The starting design was a 116-residue nanobody set against a surface formed mainly by strands of its target, a 3-hydroxyacyl-CoA dehydrogenase sequence from Subtercola. All structures and binding outcomes were computed predictions, and none was measured.

Target sequence: MEPRVSEPHDTEPQGILESLTLSVLEVLAGVRDLDQMARWVSEDVYRHLMQRVVLSARARQVKGERFIRPTFTIGRTVHSEPAPGIIEGVVIVHGKARTRAVALRLERLESRWRASAINVL

Starting binder: QLQLVESGGGLVQAGGSLRLSCTASGSTNVMGWFRQGPGKEREFVAVILLADGGTYYVDSVKGRFTISRDNAKNTLYLQMNSLKSEDTAVYYCAAFDFAIGNKIYWGKGTRVTVSS

In silico complex, binder last:
Amino acid sequence: MEPRVSEPHDTEPQGILESLTLSVLEVLAGVRDLDQMARWVSEDVYRHLMQRVVLSARARQVKGERFIRPTFTIGRTVHSEPAPGIIEGVVIVHGKARTRAVALRLERLESRWRASAINVL
Amino acid sequence: QLQLVESGGGLVQAGGSLRLSCTASGSTNVMGWFRQGPGKEREFVAVILLADGGTYYVDSVKGRFTISRDNAKNTLYLQMNSLKSEDTAVYYCAAFDFAIGNKIYWGKGTRVTVSS
Repeated sequence: MEPRVSEPHDTEPQGILESLTLSVLEVLAGVRDLDQMARWVSEDVYRHLMQRVVLSARARQVKGERFIRPTFTIGRTVHSEPAPGIIEGVVIVHGKARTRAVALRLERLESRWRASAINVL
Repeated sequence: QLQLVESGGGLVQAGGSLRLSCTASGSTNVMGWFRQGPGKEREFVAVILLADGGTYYVDSVKGRFTISRDNAKNTLYLQMNSLKSEDTAVYYCAAFDFAIGNKIYWGKGTRVTVSS
């Protein structure tokens, strides 16, 4: 059984943005461990996601909802490079109930990208 | 502290048009429109990346709604054409400033009612 954490070492901005987006949504849905994101996000993003994980888990518990593996489909990714080594993007994701937008900022660190902002809108 | 003020909502007949405006008190990187219909969760409508004007829409409004921005006025627009009763909602302007990190700014909303 191979570990299936999508690694954002793809050199194309769209692939990295989409991979991080799906991973974040899976973390919030409770089907991916937040620790798997640690090397791909800044400390501030990690802390932000931890808070969101707690809130999302509480919401599921209050509603009495079972743990259900979500289905997400990437709709489109819009991005730009406002400065060298900085990518700003929005990824549109279709879920069963609604379409969501995830805003991300990536910064280049040596040979890889790291998310310095992630907001699930 | 960024402030967003929406306007342009109102009552309109199905098939009609409205243009919403959102004036921002400062610079932003990403702006968008969201809406919350009666008894529903708030949902994404449209977004624009201000650096290069890239835009995206939820499928249900694609071809009917157009998001745009006047950079000189710090004003975001949503042109809504061919309105349907399911477009009835409170529409919220949202902005994200990557320099501030993980904070989303929301307006107080403007109500759109589409009568059949």

Residues were numbered sequentially along each chain, not by an antibody scheme. Binder L49 and D52 lay along target V78 to S80, while binder F44 and Y56 met target I92. The binder loop from F96 to I104 reached across target A103 to R105 and A117 to L121, and binder E41 formed a salt bridge with target R98.

Round 1 changed F to W at position 96, where the phenylalanine rested on target A103. The variant was predicted to match the starting design, which remained the running best. Tryptophan kept that contact and reached target L121, but the extra surface apparently added little.

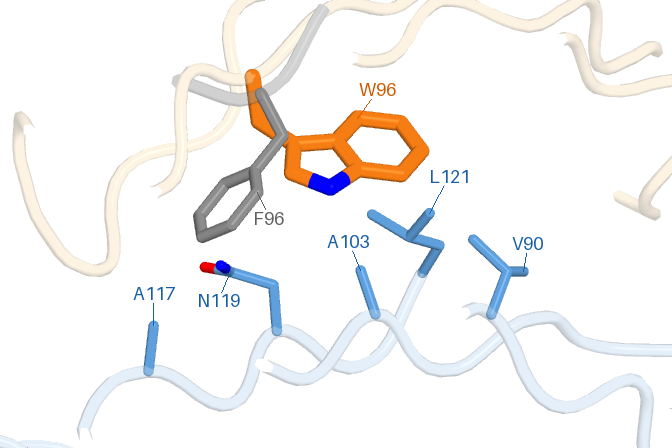
F to W at position 96, with the old side chain gray, the new one orange and target residues, including A103 and L121, blue. These views use one predicted model apiece and draw its polar contacts as dashes; the discussion ignores those that don't recur across predictions.

Round 2 changed K to V at position 103, where the lysine only grazed target N119. After this change, the binder was expected to bind as before, and lysine stayed. Valine made the same marginal contact, suggesting that neither side chain contributed much.

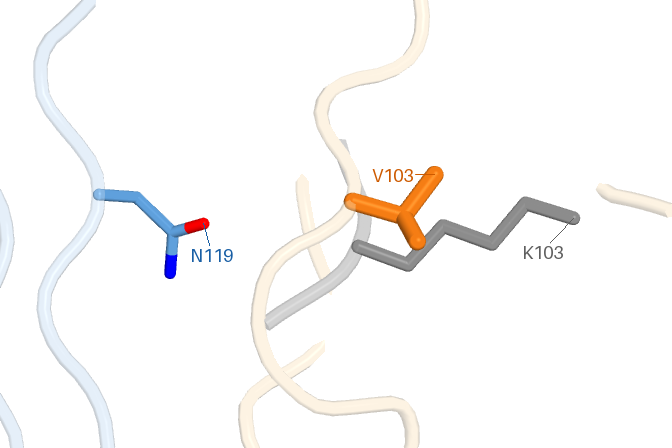
K to V at position 103, beside target N119.

Round 3 combined A to S at position 51 with K to H at position 103. The old residues brushed target S80 and N119, respectively. The pair rendered the binder more potent in the prediction and became the running best. Binder S51 hydrogen-bonded to target S80, and binder N29 to target E88, while the histidine remained peripheral. The serine hydroxyl was a plausible contributor, although neither change was tested alone.

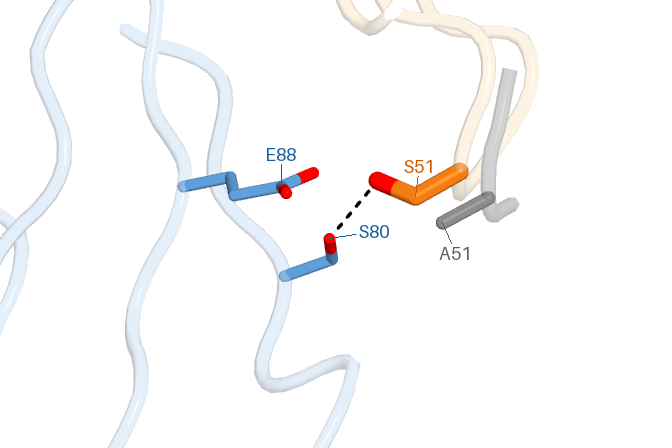
A to S at position 51, with target S80 and E88.

Round 4 paired H to V at position 103 with I to T at position 104. The histidine had skimmed target N119, and the isoleucine had lain against target N119 and L121. Per the model, the pair probably did not alter affinity, and it was set aside. Valine made a backbone hydrogen bond to target N119, whereas threonine retained only target L121, so gains and losses may have cancelled.

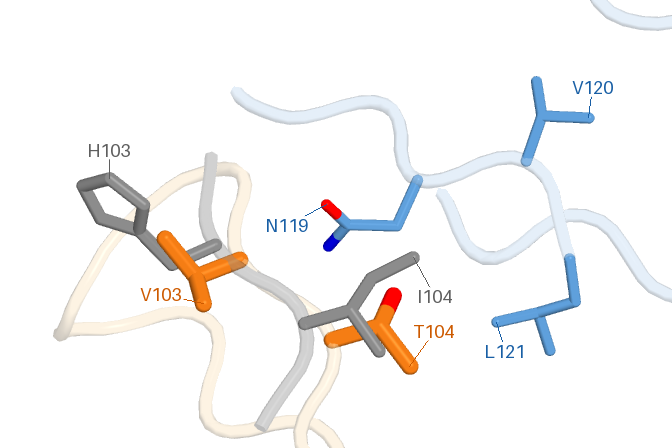
H to V at position 103 and I to T at position 104, with target N119, V120 and L121.

Round 5 changed G to S at position 54, which scarcely reached target V78. For this variant, the computed strength of binding persisted, and glycine was retained. Serine's contact was just as slight, consistent with a position at the rim.

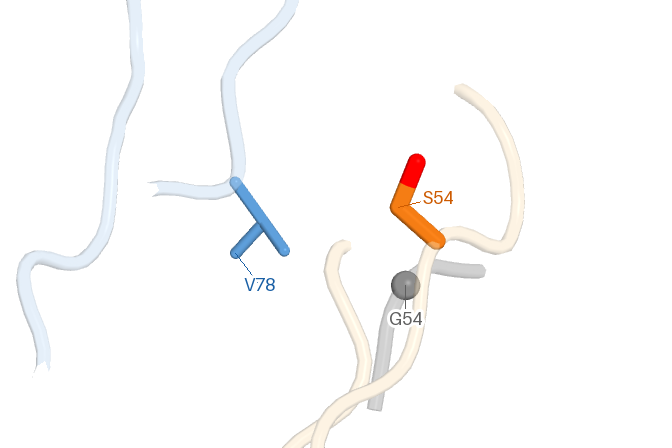
G to S at position 54, near target V78.

Round 6 changed F to R at position 98, whose ring nestled against target E88, A103, L104, R105 and A117. The outcome was a large predicted loss of binding, and the change was dropped. The binder could no longer be placed reliably. A flexible, charged side chain probably suited this partly nonpolar site poorly, especially beside target R105.

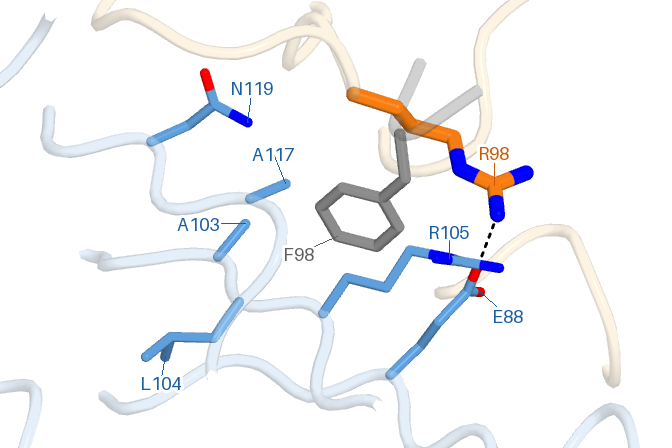
F to R at position 98, with target E88, A103, L104 and R105.

Round 7 changed D to N at position 52, where the aspartate leaned on target S80. The variant was predicted to outperform the running best and replaced it. Asparagine kept the contact and added a hydrogen bond to the backbone of target H79. Its amide can donate hydrogen bonds, unlike a carboxylate, which may explain the gain.

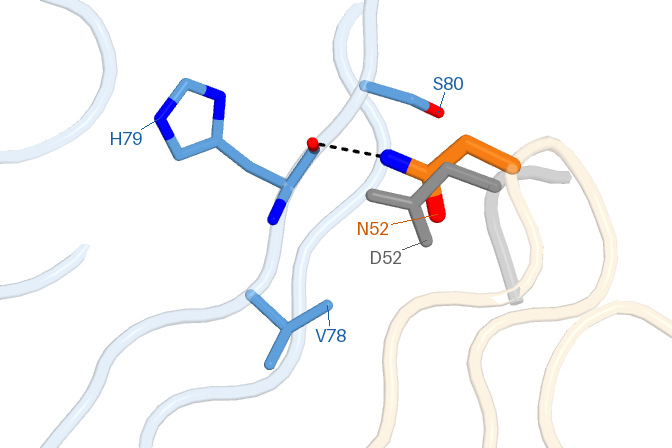
D to N at position 52, with target V78, H79 and S80.

Round 8 changed A to S at position 99, which had no lasting contact with the target. Afterwards, modelled binding was about as tight as before, and alanine stayed. Serine likewise found no steady partner on the target.

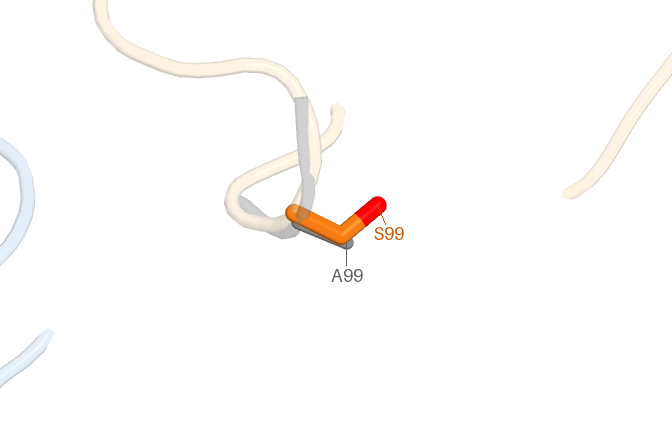
A to S at position 99, with no target residue near enough to draw.

Round 9 changed F to Y at position 98, in the site spanning target E88, A103 to R105 and A117. The change was predicted to make the binder less potent and was discarded. Tyrosine hydrogen-bonded to the backbone of target G89 and L104 but lost target A117, and binder N29 and L49 lost target E88. Accommodating the hydroxyl may have cost more than its bonds returned.

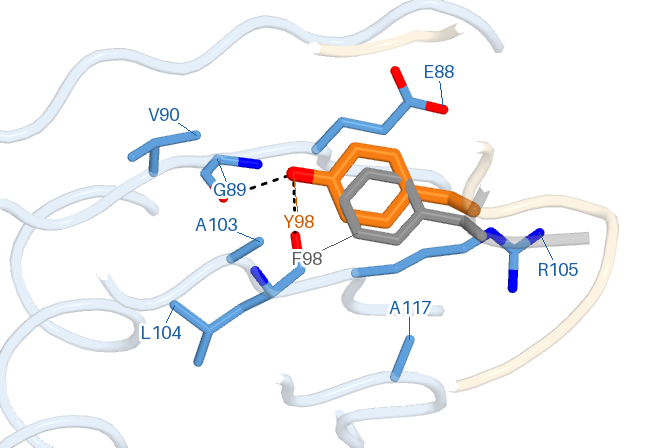
F to Y at position 98, with target E88, G89, L104 and A117.

Round 10 changed F to L at position 98, removing the ring from the same site. According to the model, this probably lowered affinity, so phenylalanine remained. Leucine touched target E88, A103 and R105 but not L104 or A117, suggesting that it filled the space less well.

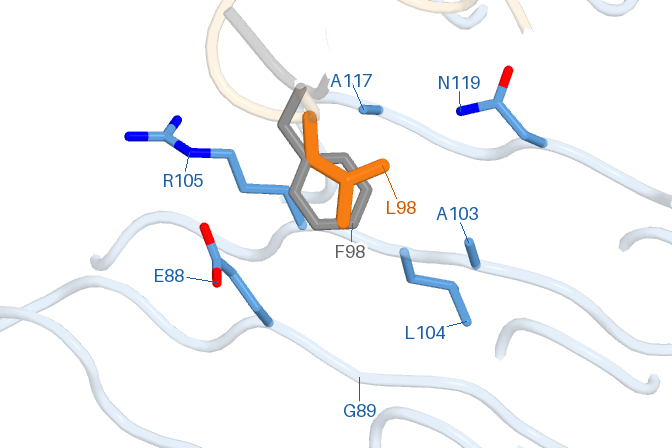
F to L at position 98, with target A103, L104, R105 and A117.

Round 11 changed G to P at position 101, where glycine lightly touched target A117 and N119. Predicted binding strength grew, and the variant became the running best. Proline settled against target A117 and made a backbone hydrogen bond to target N119. Its ring probably supplied nonpolar surface while restraining the loop.

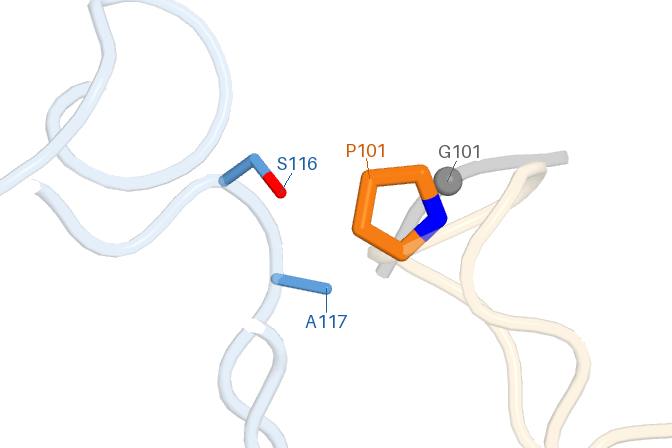
G to P at position 101, with target S116 and A117.

Round 12 changed P to N at position 101, where proline engaged target A117 and N119. The result was a computed loss of binding, and proline was kept. Asparagine still touched target A117 and bonded to the backbone of target I118. The contacts did not clearly explain the loss, though greater loop flexibility could have.

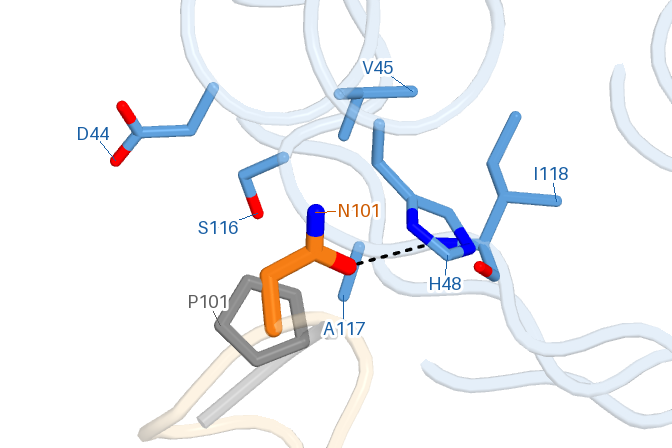
P to N at position 101, with target H48, A117 and I118.

Round 13 combined L to F at position 49 with N to I at position 102. The leucine had covered target V78, H79 and E88, and the asparagine had hydrogen-bonded to target H48. The pair stood level with the running best in the prediction and was not adopted. Phenylalanine spread over target V78 to S80, G89 and V90, and isoleucine met target A103, L104 and A117 to N119. Binder V30 and V47 lost target V90, however, so packing seemed redistributed rather than improved. The individual effects were unresolved.

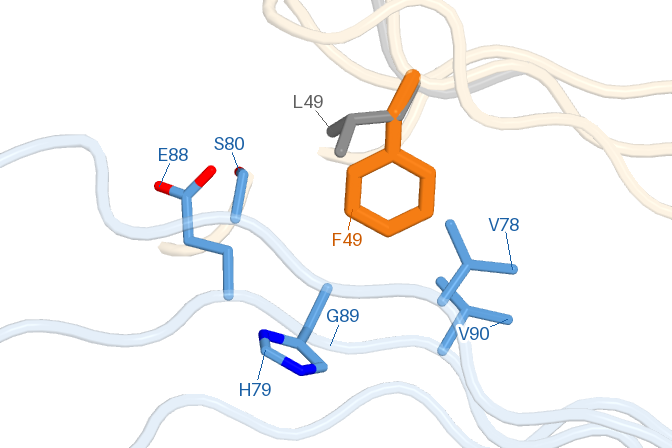
L to F at position 49, with the old binder laid onto the new pose beside target V78, H79, S80 and V90.

Round 14 changed F to W at position 98, still seated on target E88, A103 to R105 and A117. After the change, the binder was expected to bind more loosely, and the running best stood. Tryptophan preserved all those contacts and added a hydrogen bond to target E88. Contacts alone did not account for the result; the larger ring may have fitted with strain.

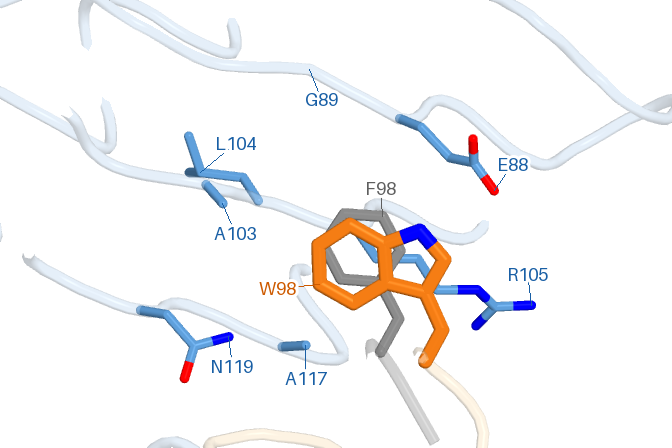
F to W at position 98, with target E88, A103, R105 and A117.

Round 15 again changed F to L at position 98 in that site, now with binder P101 present. This was predicted to leave the binder far less potent, and it was rejected. Leucine missed target A117, and the proline lost its hold on target A117 and N119. The phenylalanine may therefore have helped seat the neighbouring loop.

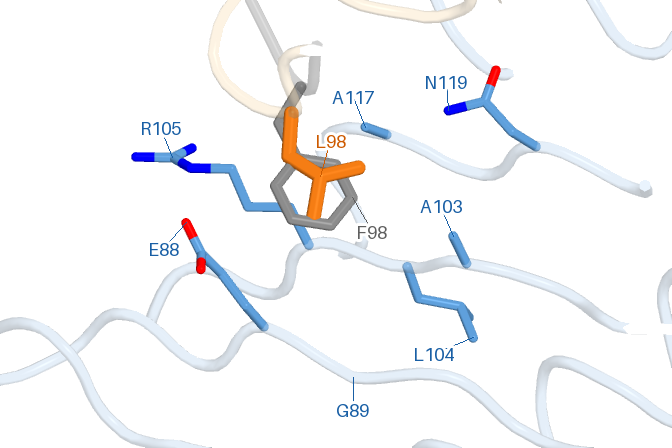
F to L at position 98, with target E88, R105, A117 and N119.

Round 16 changed F to V at position 96, whose ring by then touched target A103, A117 and N119. Per the model, this probably boosted affinity, and it was carried forward. Valine touched only target N119. Binder N29 gained a hydrogen bond to target E88, and binder N102 one to the backbone of target D44, although binder P101 lost its bond to target N119. Since tryptophan had been neutral, simple crowding was an incomplete explanation, but the smaller residue may have let the loop settle differently.

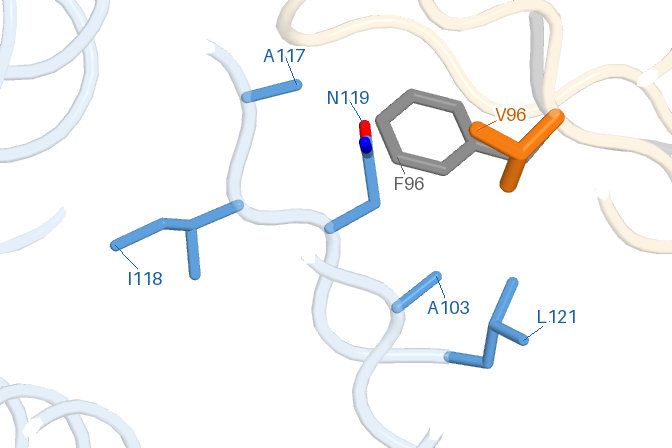
F to V at position 96, with target A103, A117 and N119.

Round 17 changed L to G at position 49, where leucine lay across target V78, H79 and E88. For this variant, modelled binding strength shrank sharply, and leucine was retained. Glycine made no stable contact, and binder S51 lost its bond to target E88. Binder L50 took up contact with target V78 and H79 but apparently could not replace the missing side chain.

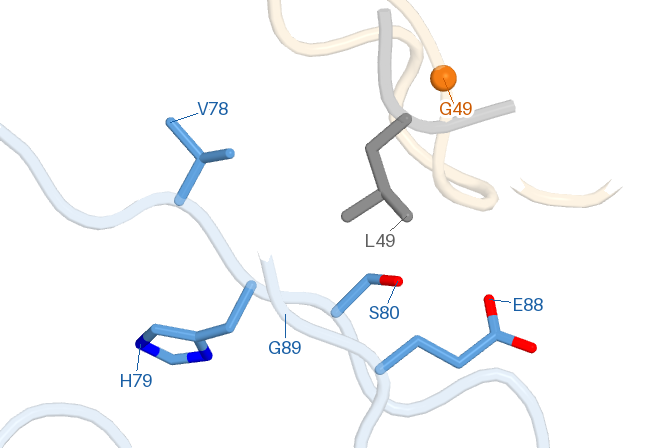
L to G at position 49, with target V78, H79 and E88.

Round 18 changed F to I at position 98, where the ring bridged target E88, A103 to R105 and A117. The outcome was a predicted loss of binding, and the change was not kept. Isoleucine reached only target R105, and binder P101 slipped off target A117. The branched side chain probably could not reproduce the ring's flat fit.

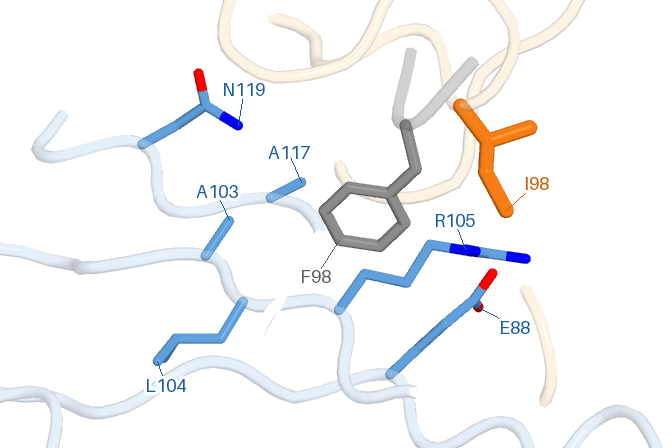
F to I at position 98, with target A103, R105 and A117.

The best design overall came from round 16 and was predicted to bind far better than the start, with a confidently modelled interface. It carried A to S at position 51, D to N at position 52, F to V at position 96, G to P at position 101 and K to H at position 103.

Final binder: QLQLVESGGGLVQAGGSLRLSCTASGSTNVMGWFRQGPGKEREFVAVILLSNGGTYYVDSVKGRFTISRDNAKNTLYLQMNSLKSEDTAVYYCAAVDFAIPNHIYWGKGTRVTVSS

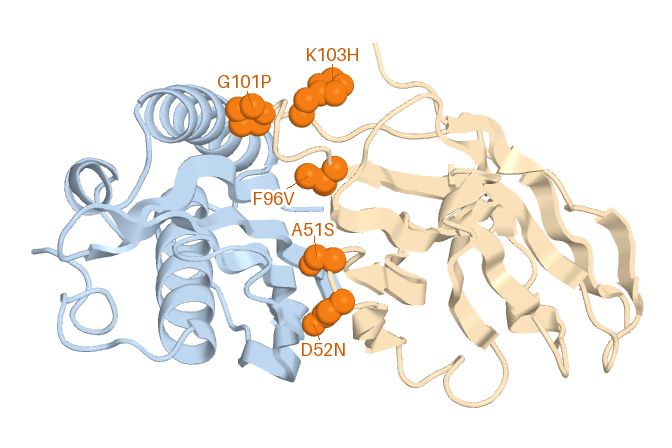
The final complex, with the target pale blue, the binder pale orange and side chains that differ from the start as orange spheres.

Taken together, the predictions favored two nonpolar anchors on the binder. One was phenylalanine at position 98, against target E88, A103 to R105 and A117. The other was a substantial hydrophobic residue at position 49, over target V78 and H79, where leucine served and phenylalanine was tolerated within a paired change. Around these, they favored neutral polar residues near target H79 and S80, namely asparagine at binder position 52 and, less certainly, serine at 51. In the binder's long loop, they preferred proline at 101 and valine over an aromatic ring at 96. The single changes tried at binder positions 54, 99 and 103 made little difference. The predictions argued against removing the side chain at 49, exchanging the proline at 101 for asparagine, or placing a charged, aliphatic or larger aromatic residue at 98.